Biochemist: The target is a DUF3717 domain-containing protein from an unclassified Duganella, possibly just one domain of it: MSERIEVLQLEAWINRLRAAQPPEAAELSEPLQVLAELYGRMIYAGQSAVELADLGEAQRALLRRLAADAPAMGPT

The starting binder is an antibody Fv: VH: EVQLVESGGGLVQPGGSLRLSCATSGYYSSYQSFHWVRQAPGKGLEWVASILPKNDNTNYNQRFKGRFTISLDKSKRTAYLQMNSLRAEDTAVYYCASIFPLLPNYWGQGTLVTVSS VL: DIQMTQSPSSLSASVGDRVTITCRASQSVKKFTNNFLHWYQQKPGKAPKVLISYATNLQSGVPSRFSGSGSGTDFTLTISSLQPEDFATYYCQHDYQPPLTFGQGTKVEIK

The predicted pose of the binder on its target:
């Protein structure tokens, strides 16, 4: 996980960020746009995971921040 | 947000041709597909065609194969629907929509096409 | 092709009633954890309006009395307390794969 992001984790982050946006928000937040763009690329390419090394610096910084801010996954 | 504005609808005789335009603005991604959907008077919604900017891949409802062509001018961010050999049953409001996975779908307000003698 | 079947085709209800509309897909419209199923409201003479995206996500500006549920092939739109402005036709639609298809619509009328 430290060097690789699975599509399921990306979906979880996208869904969390989308749910946190105010209902009246007119525009998608910048973090949400960055994650959605990556997700769209993964769906297009048929990828279930992406290596952090293959991403731009802004994408990596965001993903690391999201991983660091999330508590450990709760009990399964 | 994404905004879509359709234009080019109007009255045309059977057998005629018409080109619809869908100008888009706001958030953009080459993985964001553009679609045409129509609704005949008193009828439900019917998907017509789509195009994906990333590779210009197109898909069509088989009912319109050979008569309708979707295209995209990426520099103008405008999708088109070329409609040829029009028939009375093609009379409908034509909507443009944009679809990006896990983001909201966006629709225009539609443009009316009337095919009548 | 994925067929979308709505039920009922029409219903009559009073203001304040709870209304449920169902949508069944002929095959799953779920990718990973998300359902590619959307609900629209359309009033006479108006463009369709997105109410619910991805089965459960309420669109901006849509009242909280609307909710969506379901997964895979079976989906439900619920209006918890029907208001006068909710008399309209409702459609489900998938964008899982081409061709995109809509349900036949459910007309909600005042009793």
């Amino acid at each position: 996980m430290s060097e690789r992001i699975e599509v399921l984790q990306l979906e979880a982050w996208i869904n969390r960020l989308r749910a946190a946006q105010p209902p009246e928000a007119a525009e998608l937040s910048e973090p949400l746009q960055v994650l959605a763009e990556l997700y769209g690329r993964m769906i297009y390419a048929g990828q279930s995971a992406v290596e952090l090394a293959d991403l731009g610096e802004a994408q990596r910084a965001l993903l690391r921040r999201l991983a660091a801010d999330a508590p450990a996954m709760g009990p399964t | 947000e994404v905004q879509l504005v359709e234009s080019g609808g109007g009255l045309v005789q059977p057998g005629g041709s018409l080109r619809l335009s869908c100008a888009t603005s706001g958030y953009y991604s080459s993985y964001q597909s553009f679609h045409w959907v129509r609704q005949a008077p008193g009828k439900g919604l019917e998907w017509v065609a789509s195009i994906l900017p990333k590779n210009d891949n197109t898909n069509y409802n088989q009912r319109f194969k050979g008569r309708f062509t979707i295209s995209l001018d990426k520099s103008k961010r405008t999708a088109y629907l070329q409609m040829n050999s029009l028939r009375a049953e093609d009379t409908a409001v034509y909507y443009c929509a944009s679809i990006f996975p896990l983001l909201p779908n966006y629709w225009g307000q539609g443009t009316l096409v009337t095919v009548s003698s | 092709d994925i067929q979308m079947t709505q039920s009922p085709s029409s219903l009559s209800a009073s203001v304040g009633d709870r209304v449920t509309i169902t949508c069944r897909a002929s095959q799953s419209v779920k990718k990973f954890t998300n359902n590619f199923l959307h609900w629209y409201q359309q009033k006479p003479g108006k463009a369709p309006k997105v109410l619910i995206s991805y089965a459960t996500n309420l669109q901006s500006g849509v009242p909280s009395r609307f909710s969506g549920s379901g997964s895979g092939t079976d989906f439900t739109l619920t209006i918890s307390s029907l208001q006068p402005e909710d008399f309209a036709t409702y459609y489900c639609q998938h964008d899982y794969q081409p061709p995109l298809t809509f349900g036949q619509g459910t007309k909600v009328e005042i009793k």

Where does it sit?

Structural biologist: On a mostly helical surface, where hydrophobic residues such as Leu32 and Tyr44 lie among charged ones such as Glu11 and Glu37. Numbering is sequential along each chain, and binder positions are marked VH or VL, unlike the target's. All structures and outcomes here come from a prediction model and its scoring of the interface, not from experiments.

Biochemist: What does VH Tyr31Trp/Lys54Leu do, in CDR-H1 and CDR-H2?

Structural biologist: Predicted affinity decreases. Tryptophan lies against Glu37, Gly40, Arg41 and Tyr44 as tyrosine does, but leucine loses lysine's contact with Tyr44. Either mutation could be responsible. The starting design remains the template, our running best.

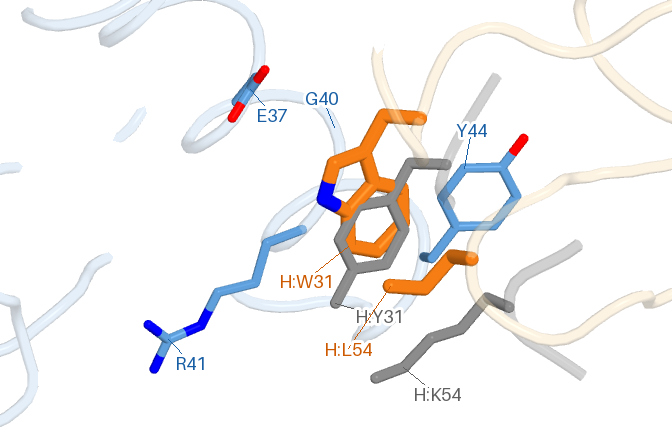
VH Tyr31Trp/Lys54Leu, with old side chains gray, new ones orange, and target Glu37, Gly40, Arg41 and Tyr44 blue. These views use one predicted model apiece and draw its polar contacts as dashes; the text follows the consensus of the predictions, so the two can differ.

Biochemist: And VH Tyr31Asp?

Structural biologist: It is inferior by the score and cannot be placed reliably. Aspartate removes a broad ring and brings negative charge near Glu37, both plausible costs.

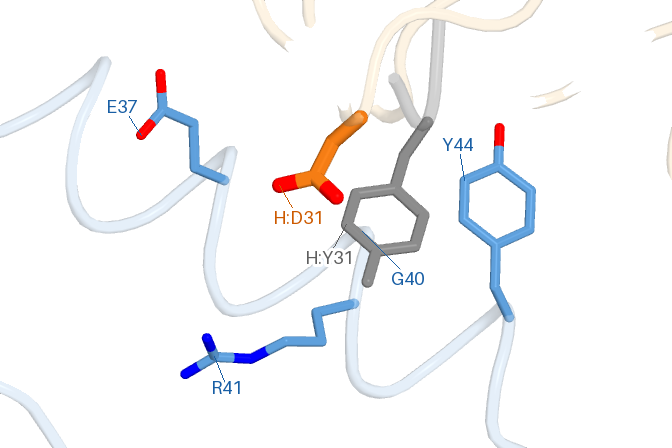
VH Tyr31Asp with target Glu37, Arg41 and Tyr44.

Biochemist: What about VH Phe100Tyr, in CDR-H3?

Structural biologist: Predicted affinity is about the same, so phenylalanine stays. It rests against Ala36 and Glu37, whereas tyrosine hydrogen-bonds to their backbone and touches Ala36 and Gly40. Those bonds may only repay the cost of taking a hydroxyl out of water.

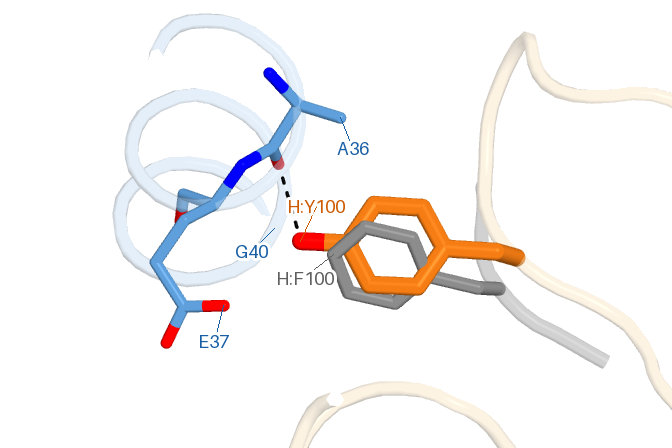
VH Phe100Tyr with target Ala36, Glu37 and Gly40.

Biochemist: How does VH Ser29Thr/VL Thr33Ala fare?

Structural biologist: It scores level with the template and is set aside. The new VH threonine keeps serine's hydrogen bond to Glu37 and adds packing. In CDR-L1, alanine largely gives up Leu8 and the hydrogen bonds to Glu11. The effects may cancel, or both be small.

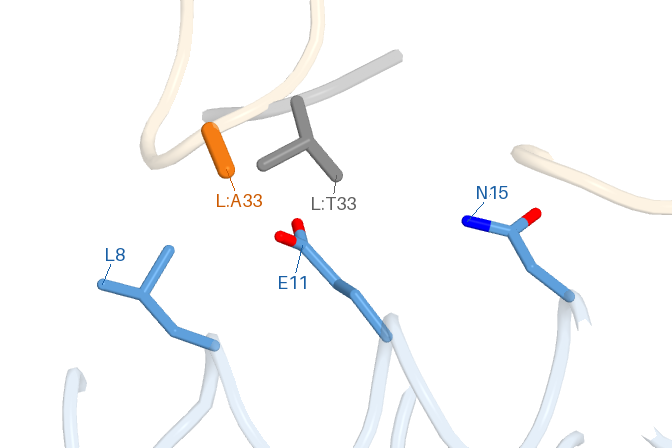
VL Thr33Ala with target Leu8, Glu11 and Asn15.

Biochemist: And VL Lys31Arg, in that same loop?

Structural biologist: Predicted affinity increases, and this variant becomes the template. Lysine only grazes Glu11, while arginine, also positive, brushes Tyr39 and Ile43 as well. VL Phe32 loses Ile43. These contacts don't readily explain the gain.

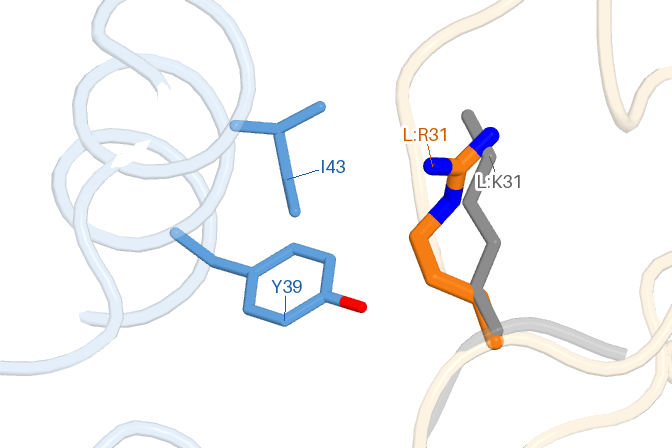
VL Lys31Arg with target Tyr39 and Ile43.

Biochemist: What happens with VL Thr33Gly?

Structural biologist: The score hardly moves, so the template stands. Threonine bonds to Glu11 through both side chain and backbone. Glycine keeps the backbone bond, with some packing rearranged elsewhere, suggesting the hydroxyl is dispensable.

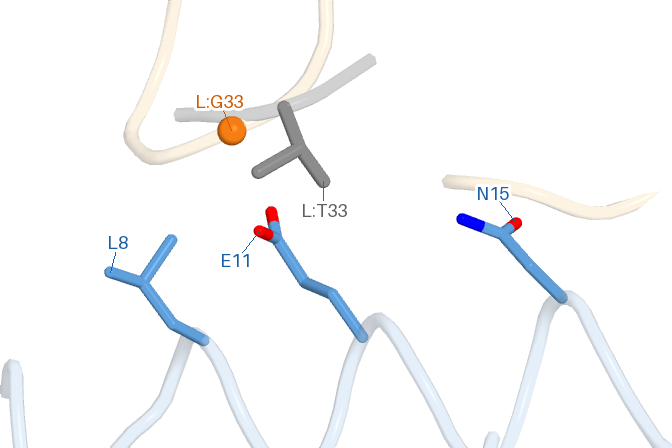
VL Thr33Gly with target Leu8, Glu11 and Asn15.

Biochemist: And VH Tyr27Asp, in CDR-H1?

Structural biologist: The modelled interface deteriorates. Tyrosine leans on Gln33 and hydrogen-bonds to Glu37, but aspartate finds no lasting partner, and VH Lys54 loses Tyr44. A short acid probably lacks the reach and is repelled by Glu37.

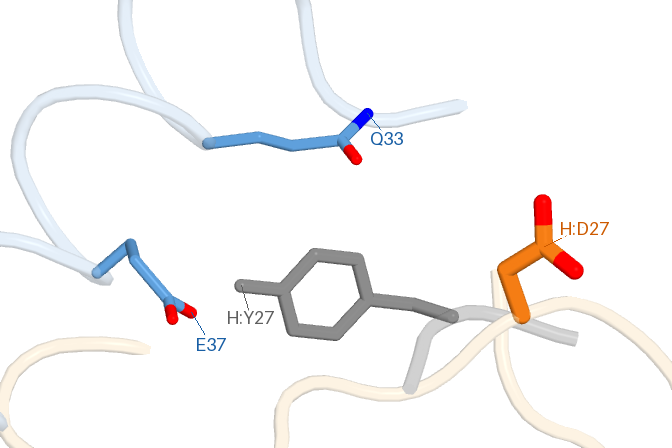
VH Tyr27Asp with target Gln33 and Glu37.

Biochemist: What of VL Asn34Thr, in CDR-L1?

Structural biologist: Predicted affinity holds steady, and the template is unchanged. Either small polar side chain hydrogen-bonds to Glu11. New contacts, VH Tyr27 with Leu28 and VL Phe32 with Ile43, bring no evident benefit.

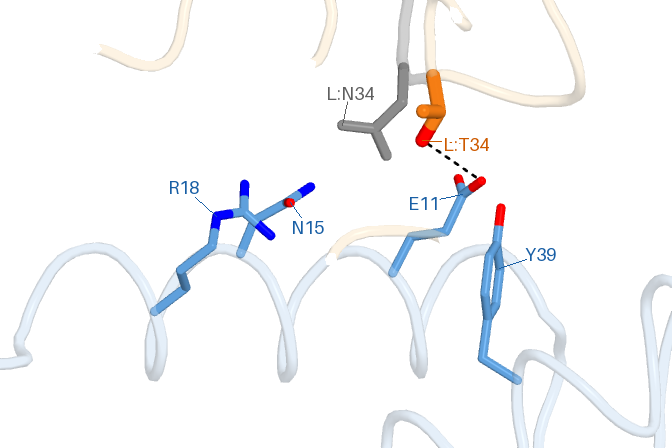
VL Asn34Thr with target Glu11, Asn15, Arg18 and Tyr39.

Biochemist: How about VH Leu103Met/VL Thr33Gly?

Structural biologist: The modelled interface improves, and both mutations enter the template. In CDR-H3, methionine keeps leucine's contacts with Leu28, Leu32 and Ala36 and also reaches Arg18. Glycine retains the backbone bond to Glu11. VH Glu1 and VH Tyr27 gain backbone bonds to Ala25 and Ala26, respectively. VH Tyr27 also trades Gln33 for Leu28, and both it and VH Ser29 lose their bonds to Glu37. Glycine alone is neutral, which points to methionine, although the two could cooperate.

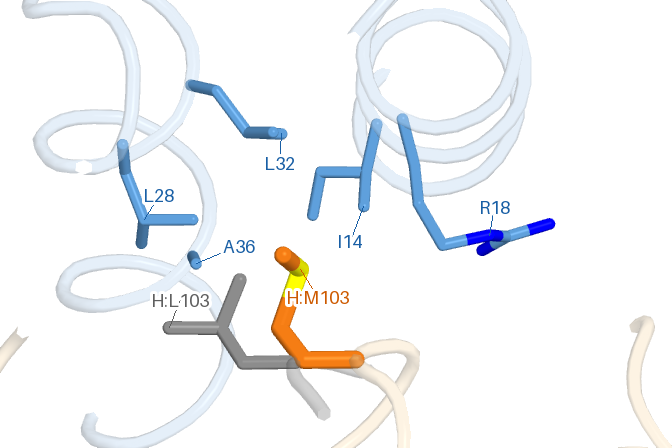
VH Leu103Met with target Arg18, Leu28, Leu32 and Ala36.

Biochemist: And VH Tyr28Asn/VL Arg31Val?

Structural biologist: Predicted affinity is lower. In CDR-H1, tyrosine's backbone bond to Gln33 gives way to a glancing contact. VH Tyr27 loses its bond to Ala26, and VH Ser29 swaps packing against Glu37 for a hydrogen bond. Valine touches Ile43, as arginine now does, but lacks the charge. I can't separate the two effects.

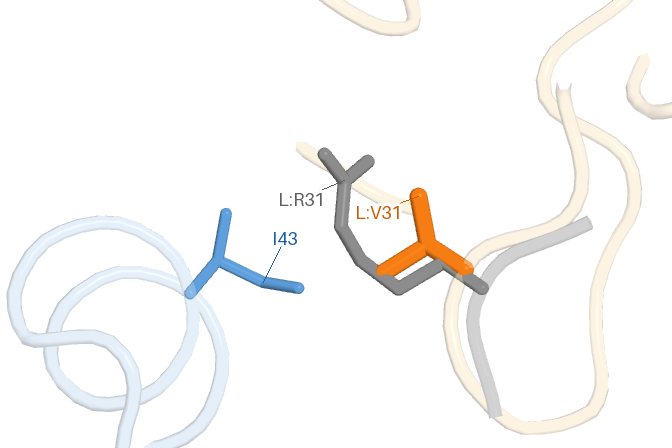
VL Arg31Val with target Ile43.

Biochemist: What does VL Asn34Thr do on the present template?

Structural biologist: Here it is superior by the score and is carried forward. Asparagine hydrogen-bonds to Glu11, threonine to both Glu11 and Tyr39, and VH Ser29 regains its bond to Glu37. Perhaps the newly adjacent VL Gly33 lets the loop settle differently, making a previously neutral mutation useful.

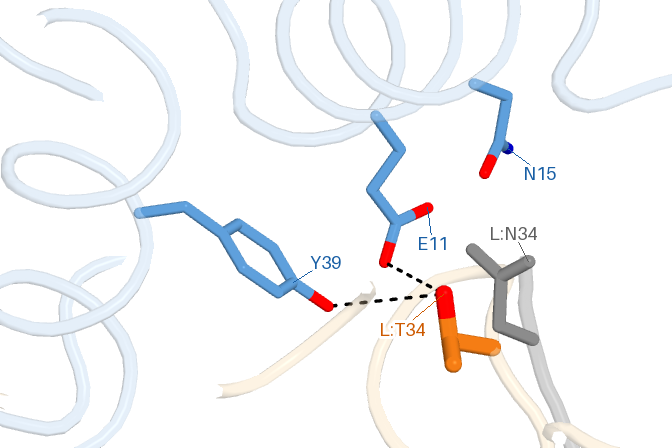
VL Asn34Thr with target Glu11, Asn15 and Tyr39.

Biochemist: And VH Leu102Gln, in CDR-H3?

Structural biologist: Predicted affinity decreases sharply. Leucine nestles against Glu11, Ile14 and Tyr39, its backbone bonded to Arg18. With glutamine, no dependable binding mode emerges, possibly because burying an amide there is costly.

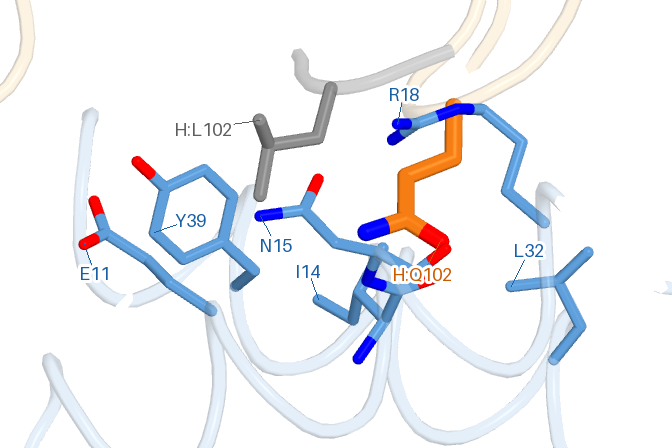
VH Leu102Gln laid onto the template's pose, with target Glu11, Ile14, Arg18 and Tyr39.

Biochemist: What about VH Leu102Ile?

Structural biologist: It is far inferior by the score. Leucine's defined contacts again give way to an uncertain placement. Hydrophobicity alone seems insufficient: isoleucine branches closer to the backbone, and the site probably needs leucine's shape.

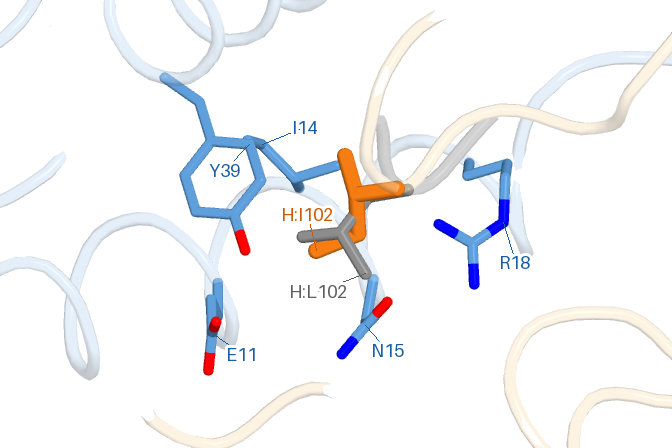
VH Leu102Ile with target Glu11, Ile14, Arg18 and Tyr39.

Biochemist: And VH Ser33Arg, in CDR-H1?

Structural biologist: The modelled interface deteriorates severely. Serine only skims Tyr44, yet with arginine the model cannot settle on a complex. There may be no room for a long, charged side chain.

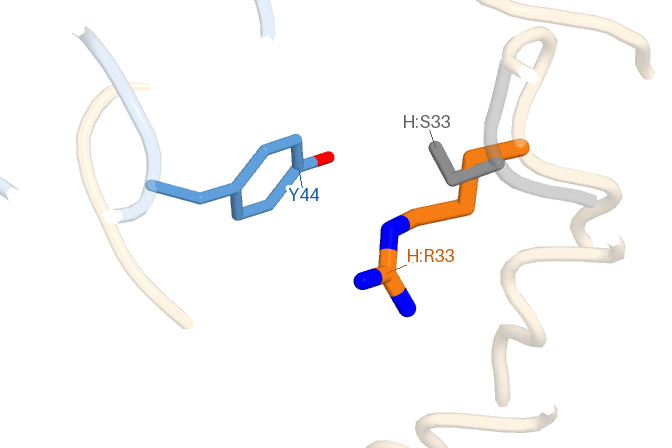
VH Ser33Arg laid onto the template's pose, with target Tyr44.

Biochemist: How does VL Thr34Arg fare?

Structural biologist: Predicted affinity is much lower. A salt bridge to Glu11 replaces threonine's hydrogen bonds to Glu11 and Tyr39, and the binder shifts. CDR-H1 picks up contacts, but VH Tyr27 loses Leu28, VH Phe100 loses Glu37 and VH Met103 loses Leu32. Arginine's bulk apparently outweighs its complementary charge.

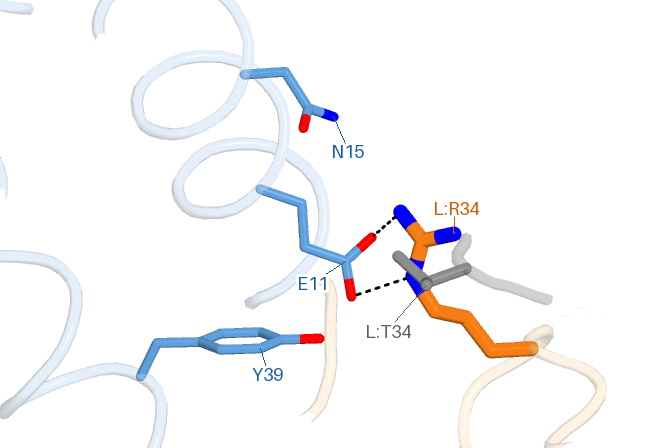
VL Thr34Arg with target Glu11, Asn15 and Tyr39.

Biochemist: And the reversion VH Met103Leu?

Structural biologist: Predicted affinity decreases, so methionine stays. Leucine still covers Leu28, Leu32 and Ala36 but misses Arg18. This isolates methionine's contribution, which likely comes from its longer, flexible chain.

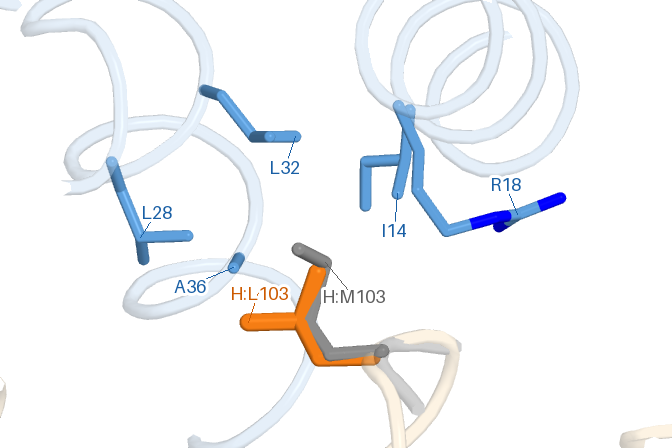
VH Met103Leu with target Arg18, Leu28, Leu32 and Ala36.

Biochemist: What does VH Tyr31Pro do?

Structural biologist: It is greatly inferior by the score, with no trustworthy docking. Proline removes the ring that covers Glu37, Gly40, Arg41 and Tyr44, and may also distort the loop.

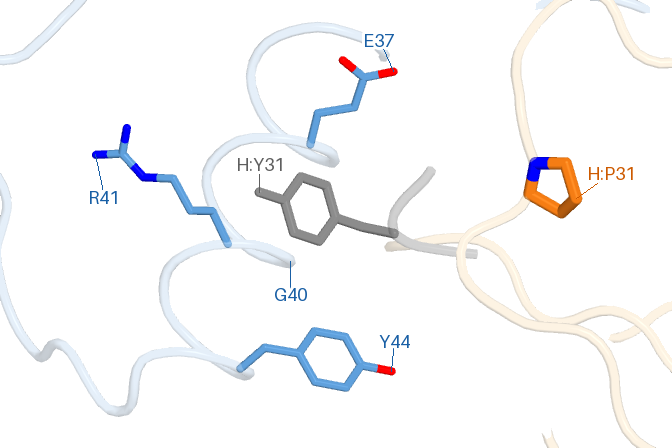
VH Tyr31Pro laid onto the template's pose, with target Glu37, Gly40, Arg41 and Tyr44.

Biochemist: Which design is best overall?

Structural biologist: The one carrying VH Leu103Met and VL Lys31Arg/Thr33Gly/Asn34Thr. Its predicted affinity is far higher than the starting design's, and its interface is modelled with confidence. Its sequence is: VH: EVQLVESGGGLVQPGGSLRLSCATSGYYSSYQSFHWVRQAPGKGLEWVASILPKNDNTNYNQRFKGRFTISLDKSKRTAYLQMNSLRAEDTAVYYCASIFPLMPNYWGQGTLVTVSS VL: DIQMTQSPSSLSASVGDRVTITCRASQSVKRFGTNFLHWYQQKPGKAPKVLISYATNLQSGVPSRFSGSGSGTDFTLTISSLQPEDFATYYCQHDYQPPLTFGQGTKVEIK

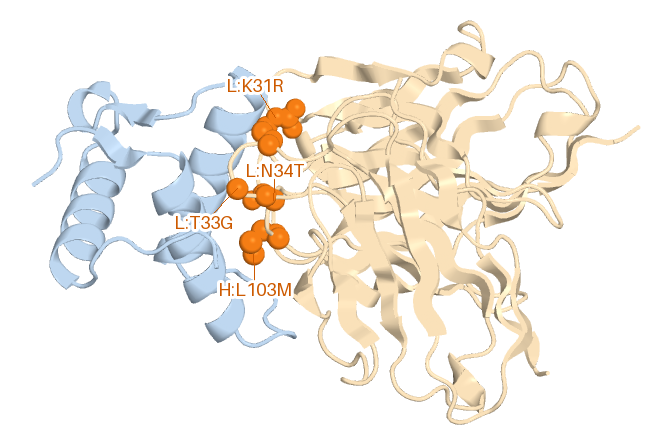
The final complex, target pale blue and binder pale orange, with side chains that differ from the start as orange spheres.

Biochemist: So what does this target want from a binder?

Structural biologist: The predictions favor a hydrophobic CDR-H3: leucine specifically at VH 102 against Ile14 and Tyr39, methionine at VH 103 reaching Arg18, and phenylalanine or tyrosine at VH 100. In CDR-H1, they favor tyrosines at VH 27 and VH 31, and a small residue at VH 33. Around Glu11 and Tyr39, they prefer arginine at VL 31 and threonine at VL 34, with glycine sufficient at VL 33.

They disfavor aspartate in place of those tyrosines, proline at VH 31, glutamine or isoleucine at VH 102, and arginine at VH 33 or VL 34, even where it offers a salt bridge.